Designing an antibody Fv against a Drosophila willistoni protein

Our target is a single domain-containing protein from the fruit fly Drosophila willistoni, or possibly one domain of it. The site we are looking at consists mostly of strands, along with a few loop residues.

Here is the target: MAEINYEIFADSDYPNQCVLRTPERGVNVVIDNGQSRRHPSKCSEIVCGRNGWALVYSCNPRSPPDGCEFTDYINFNASYPKCCKRALKCNDVKSNDS

And here is the starting Fv: VH: QVQLQESGPGLVKPSETLSLTCTVSGGPLLSFFSSNGWIRQPPGKGLEWIGSIFVLGITNYNPSLKSRVTISVDTSKNQFSLKMNSMTAADTAVYYCARDQETLLFKGRPALVSSIDYWGQGTLVTVSS VL: QSALTQPPSVSGAPGQRVAISCTGSSANTRGRAYIHWYQQLPRTAPKLLIYGNDKRPSGVPDRFSGSQSGTSASLVITGLQPEDEADYFCQSYYKGSPDPVFGTGTKVTVL

Every structure and effect I describe is a model's prediction, plausible but never measured. Numbering runs sequentially along each chain, without an antibody scheme. Binder residues are labelled VH or VL, and all others belong to the target. A script picks the replacements, and each design is built on the running best and compared with it.

Design 1. We alter the binder with glutamine in place of VH Val55 and phenylalanine in place of VL Lys95. Its predicted grip tightens. In CDR-H2, the glutamine rests on target Trp53, as valine does. In CDR-L3, a faint contact with Asp32 becomes a faint one with Gln17. Hydrogen bonds to Asn51 and Asn16 disappear elsewhere, so the contacts do not explain the gain. We carry both replacements forward.

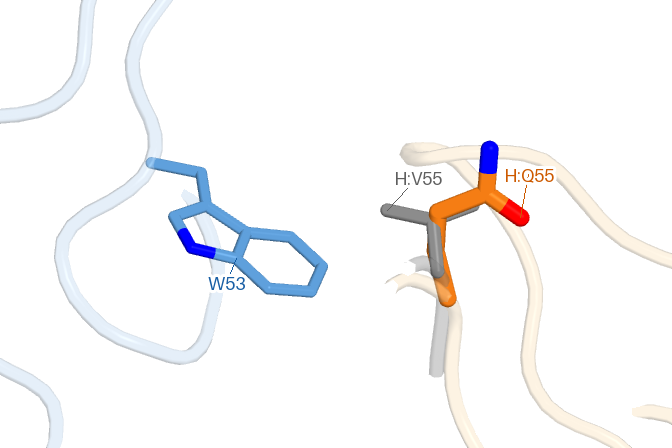
Glutamine in place of VH Val55 beside Trp53, with the old side chain gray, the new one orange and the target blue. In every panel, a dashed line is a polar contact in that particular model; only those that persist from model to model count as bonds in the text.

Design 2. With proline in place of VH Gln55 and glycine in place of VH Ala111, the binder appears in the model to match the running best. Proline keeps the contact with target Trp53, and glycine, like alanine, only grazes Gly34 and Val47. Neither original side chain seems essential, and the running best stands.

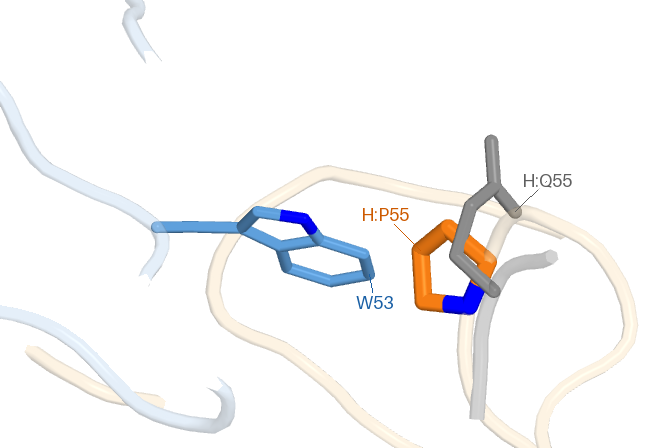
Proline in place of VH Gln55, beside target Trp53.

Design 3. Asparagine in place of VH Leu56, with glycine in place of VL Arg30, is predicted to disfavor binding. In the running best, the leucine brushes target Trp53 and the arginine forms a salt bridge with Asp32. Either loss could matter, but the model cannot place this variant reliably, so we have no new contacts to read.

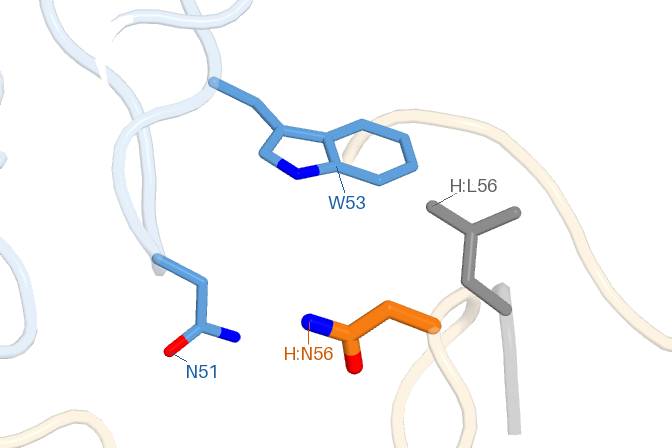
Asparagine in place of VH Leu56, with target Asn51 and Trp53.

Design 4. Proline in place of both VH Gln55 and VH Arg109 yields a binder computed to be about equivalent to the running best. The contact with target Trp53 again survives. The arginine's salt bridge to Glu45 and hydrogen bond to the Ser36 backbone give way to a light touch on Ser36. Perhaps those polar bonds barely repay the cost of shedding water. We keep neither proline.

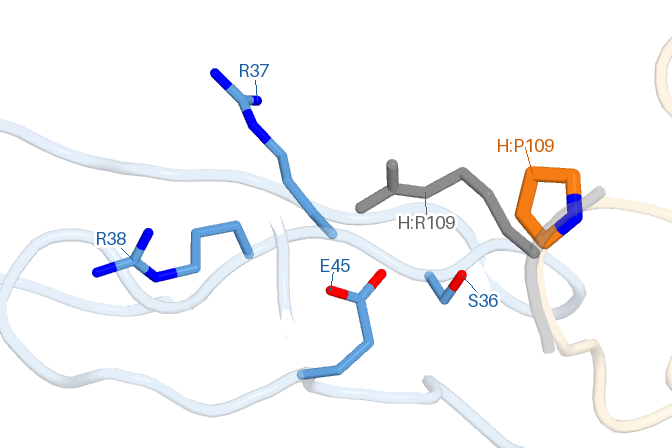
Proline in place of VH Arg109, near target Ser36 and Glu45.

Design 5. Next come glycine in place of VH Phe54 and glycine in place of VL Arg30. Predicted verdict: a large loss. The phenylalanine ring lies against target Arg50, a natural partner for an aromatic face, and the variant has no dependable pose. Design 3 shares the VL replacement and suffers less, which suggests that the ring matters more than VH Leu56.

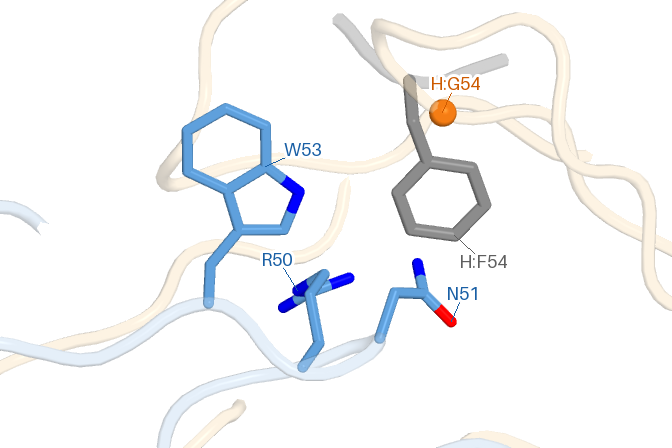
Glycine in place of VH Phe54, with target Arg50, Asn51 and Trp53.

Design 6. With lysine in place of VH Phe32 and valine in place of VH Ala111, predicted affinity rises sharply. Lysine keeps the ring's contacts with target Tyr6 and Trp53, and its long, positively tipped chain suits such aromatic neighbors. In CDR-H3, valine settles against Gly34 and Gln35, whereas alanine only skims the surface. VH Ser35 also gains contact with Arg50. Either replacement could be responsible, and both go forward.

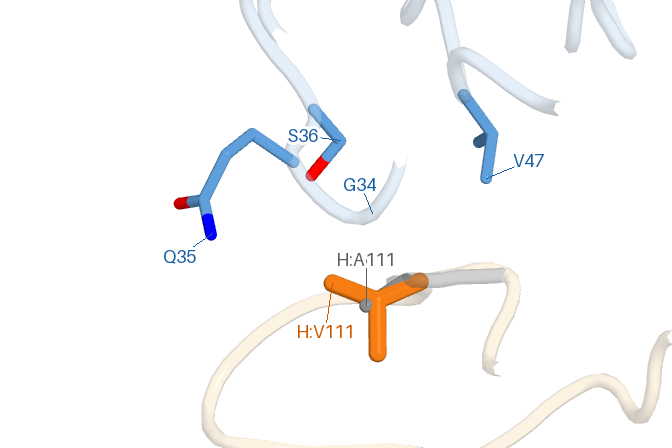
Valine in place of VH Ala111, near target Gly34, Gln35 and Val47.

Design 7. We alter the binder with aspartate in place of VH Gly108 and tyrosine in place of VH Ser114. Its modelled grip loosens greatly. Neither residue at VH 108 holds a steady contact. Serine hydrogen-bonds to target Arg50; tyrosine bonds to Asn33 and the Arg50 backbone, while VH Glu102 loses its own packing and backbone bond there. The ring may displace a better partner, though losing a flexible glycine could also hurt.

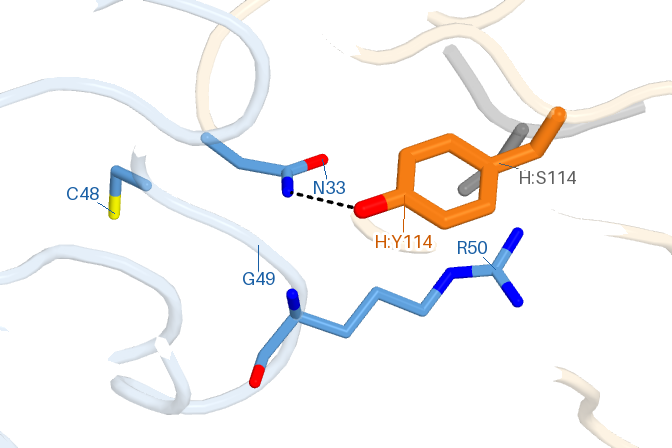
Tyrosine in place of VH Ser114, near target Asn33 and Arg50.

Design 8. With aspartate in place of VL Tyr93 and asparagine in place of VL Pro98, the binder is expected to fall far short of the running best. The tyrosine has no lasting target contact, and aspartate just reaches Asn33. Asparagine keeps proline's contact with Asn16 and adds hydrogen bonds to Asn16 and Asn33. Those additions do not explain a loss; perhaps the original residues support the shape of CDR-L3.

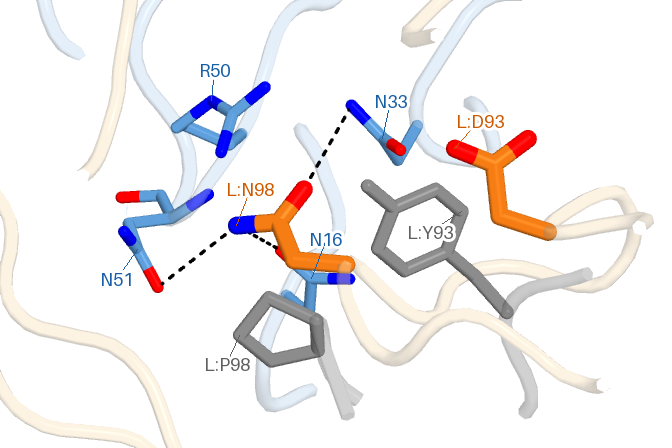
Asparagine in place of VL Pro98 and aspartate in place of VL Tyr93, near target Asn16 and Asn33.

Design 9. Serine in place of VH Leu30, with asparagine in place of VH Leu56, strongly disfavors predicted binding. VH 30 makes no steady contact either way. VH Leu56, however, now leans on target Trp53, and with asparagine both that contact and the one from VH Phe54 to Trp53 vanish. Together with design 3, this hints that the tryptophan prefers a nonpolar neighbor here, although the asparagine is never tested alone.

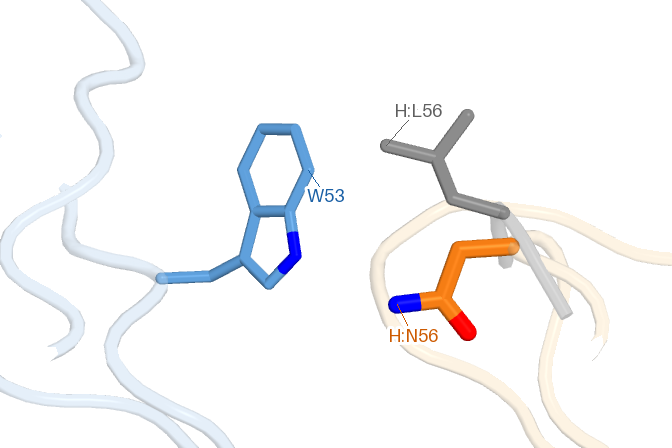
Asparagine in place of VH Leu56, with target Trp53.

Design 10. Glycine in place of VH Phe33 and tyrosine in place of VH Ser114 yield a looser binder in the model. Glycine gives up the ring's contact with target Tyr6 and makes a backbone hydrogen bond to Arg50. Tyrosine trades serine's hydrogen bond to Arg50 for packing, and VH Glu102 again loses part of its hold. That repetition suggests crowding around Arg50.

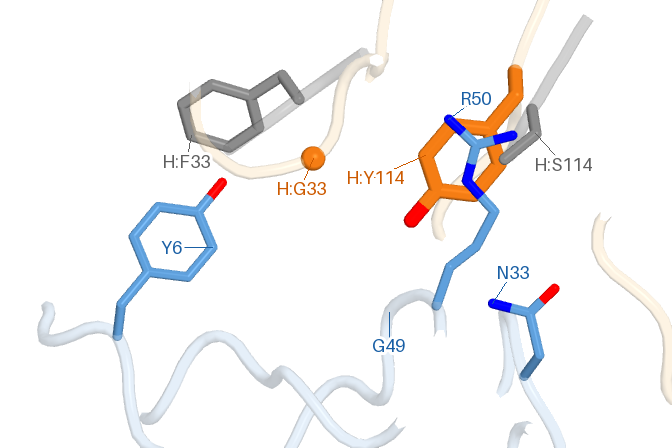
Tyrosine in place of VH Ser114 and glycine in place of VH Phe33, near target Tyr6 and Arg50.

Design 11. Now take asparagine in place of VL Pro98 and alanine in place of VL Asp99. Computed verdict: a large loss. Proline sits against target Asn16, whereas asparagine hydrogen-bonds to Arg50 and Asn51. VL 99 has no stable contact before or after. As in design 8, extra hydrogen bonds accompany a worse result, possibly because the loop loses proline's rigidity.

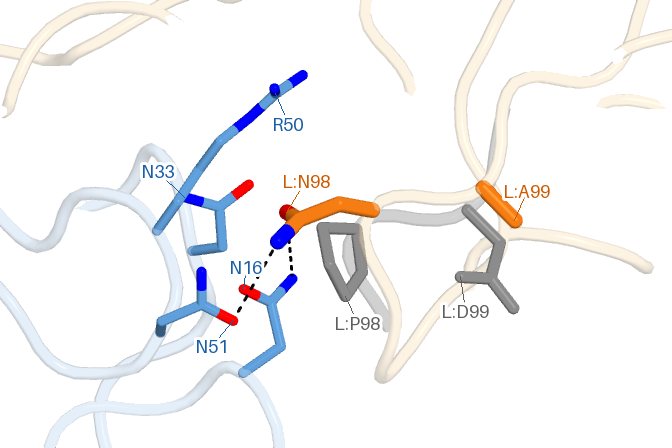
Asparagine in place of VL Pro98 and alanine in place of VL Asp99, with target Asn16, Arg50 and Asn51.

Design 12. With glycine in place of VH Glu102 and methionine in place of VL Arg30, predicted affinity falls steeply. The glutamate lies along target Arg50, pairs with its charge and hydrogen-bonds to its backbone, while VL Arg30 by now scarcely reaches Asp32. No trustworthy pose emerges. I suspect the missing glutamate, but we cannot separate the two replacements.

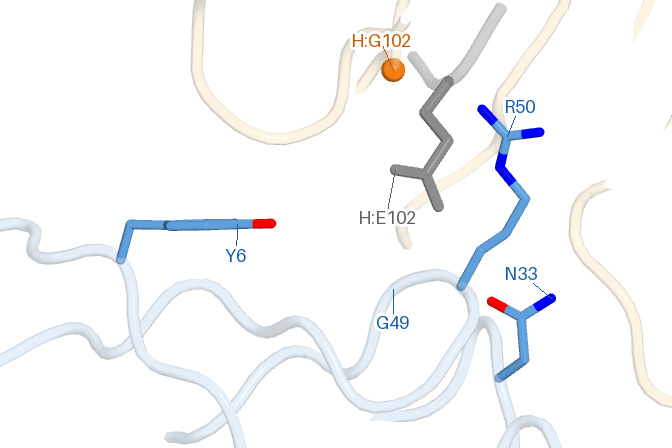
Glycine in place of VH Glu102, with target Asn33, Gly49 and Arg50.

Design 13. We alter the binder with asparagine in place of VL Tyr34 and histidine in place of VL Gly96. Its predicted grip tightens. Asparagine surrenders tyrosine's packing and hydrogen bond at target Gly34. Histidine lies against Gln17, whereas glycine merely brushes Pro15 and Asn16. Elsewhere, VH Ser35 gains a hydrogen bond to Arg50, and VH Glu102 gains one to Asn33. These gains plausibly outweigh the losses, and both replacements join the running best.

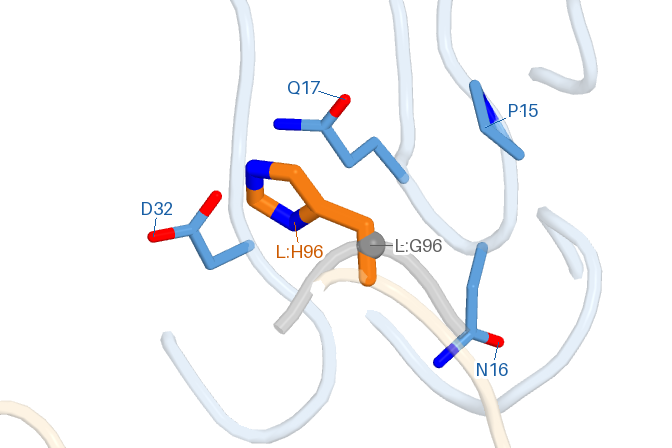
Histidine in place of VL Gly96, near target Pro15, Asn16 and Gln17.

Design 14. With proline in place of VH Phe33 and glutamine in place of VH Arg109, the binder is predicted to trail the running best by far. The phenylalanine covers target Tyr6, Gly49 and Leu55, and the arginine bonds to Ser36 and Glu45. The variant's placement is uncertain. Since design 4 tolerates losing the arginine, suspicion leans toward the lost ring or proline's constraint on CDR-H1.

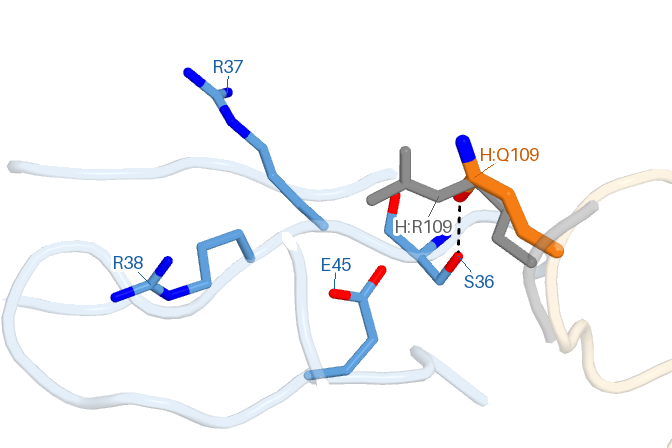
Glutamine in place of VH Arg109, with target Ser36 and Glu45.

Design 15. Methionine in place of VH Leu112, with glutamine in place of VH Ser114, strongly disfavors binding in the model. Methionine retains leucine's backbone bond to target Gly34 and its contact with Val47, and also reaches Leu55. Glutamine loses serine's hydrogen bond and only grazes Arg50 and Asn33. That lost bond is the most visible cost, though methionine's flexibility may contribute.

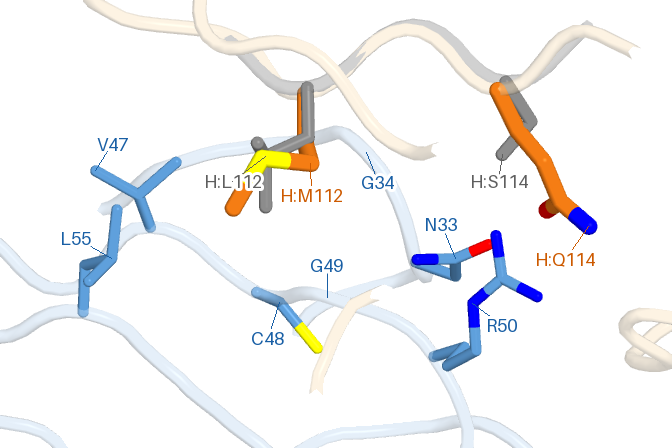
Methionine in place of VH Leu112 and glutamine in place of VH Ser114, near target Gly34, Val47 and Arg50.

Design 16. Tyrosine in place of VH Lys32 and serine in place of VH Asp100 yield a binder predicted to be far looser. Tyrosine meets target Tyr6 and Trp53, just as lysine does. Serine hydrogen-bonds to Arg50 but cannot reproduce aspartate's salt bridge, and the bridge from VH Glu102 breaks too. Depriving Arg50 of both charge pairings is a likely explanation.

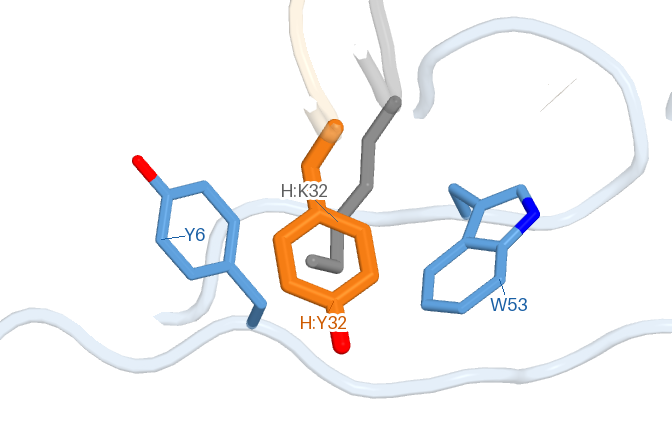
Tyrosine in place of VH Lys32, beside target Tyr6 and Trp53.

Design 17. Consider alanine in place of VH Leu104 and serine in place of VH Leu112. Predicted verdict: a large loss. VH Leu104 skims target Val47, Leu55 and Tyr57, while VH Leu112 rests on Val47 and pairs backbones with Gly34. The model finds no convincing arrangement for the variant. Shortening both side chains probably leaves this hydrophobic patch poorly covered.

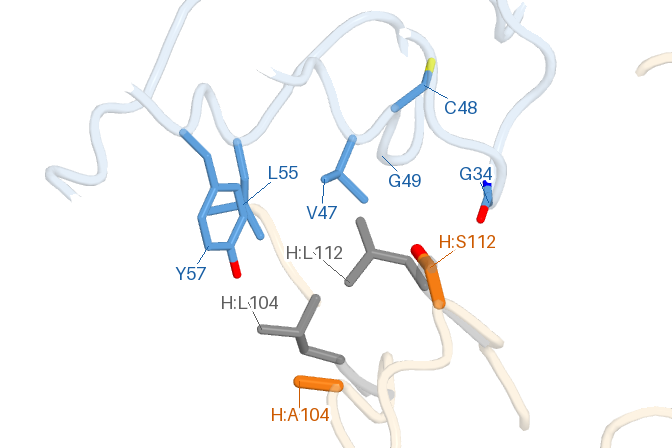
Serine in place of VH Leu112 and alanine in place of VH Leu104, laid onto the earlier design's pose near target Val47, Leu55 and Tyr57.

Design 18. With tyrosine in place of VH Phe33 and isoleucine in place of VH Leu112, computed affinity falls sharply. The ring leaves target Tyr6, Gly49 and Leu55 for Trp53. Isoleucine keeps the Gly34 bond and Val47 contact and also meets Trp53, while VH Ser114 loses its bond to Arg50. Even an added hydroxyl and a shifted branch seem enough to upset this fit.

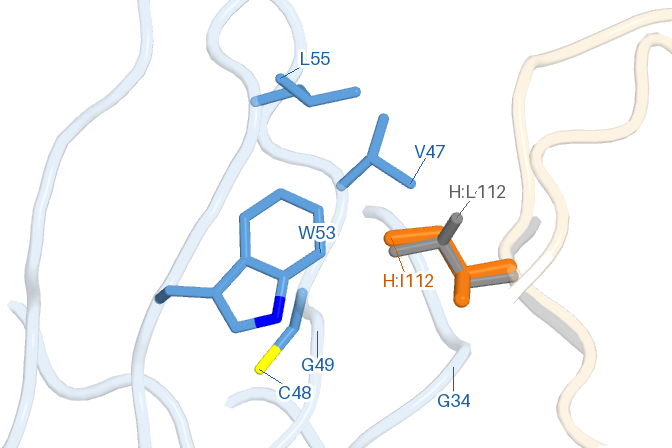
Isoleucine in place of VH Leu112, near target Gly34, Val47 and Trp53.

The best overall is therefore design 13, predicted to bind far better than the start, with moderate confidence in its interface. It carries VH Lys32, VH Gln55 and VH Val111, together with VL Asn34, VL Phe95 and VL His96.

Here is its sequence: VH: QVQLQESGPGLVKPSETLSLTCTVSGGPLLSKFSSNGWIRQPPGKGLEWIGSIFQLGITNYNPSLKSRVTISVDTSKNQFSLKMNSMTAADTAVYYCARDQETLLFKGRPVLVSSIDYWGQGTLVTVSS VL: QSALTQPPSVSGAPGQRVAISCTGSSANTRGRANIHWYQQLPRTAPKLLIYGNDKRPSGVPDRFSGSQSGTSASLVITGLQPEDEADYFCQSYYFHSPDPVFGTGTKVTVL

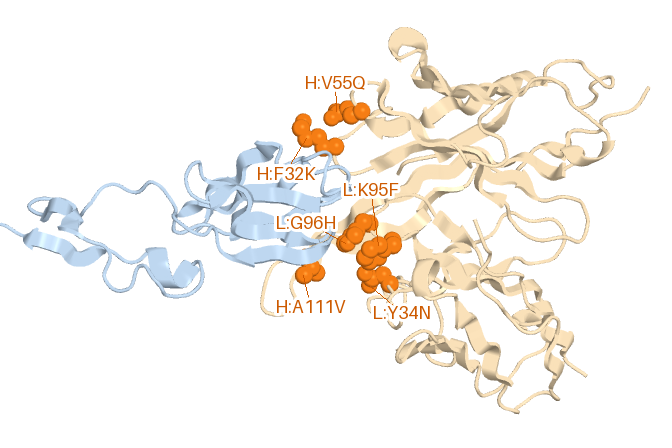
The whole final complex, with the target pale blue, the binder pale orange and side chains that differ from the start as orange spheres.

So what does this target want? Remembering that every replacement comes paired with another, the predictions favor surrounding target Arg50 with acids at VH 100 and VH 102, an aromatic ring at VH 54 and a small hydrogen-bonding serine at VH 114. They favor nonpolar cover nearby: VH Phe33 over Tyr6 and Leu55, VH Leu112 over Val47, and VH Leu56 near Trp53. Around that core, they prefer VH Lys32 with VH Val111, VL Asn34 with VL His96, and proline at VL 98, while VH 55 and VH 109 tolerate some change. They argue against crowding Arg50, removing its charge partners, shrinking the hydrophobic side chains over Val47 and Leu55, or trading the CDR-L3 proline for extra hydrogen bonds.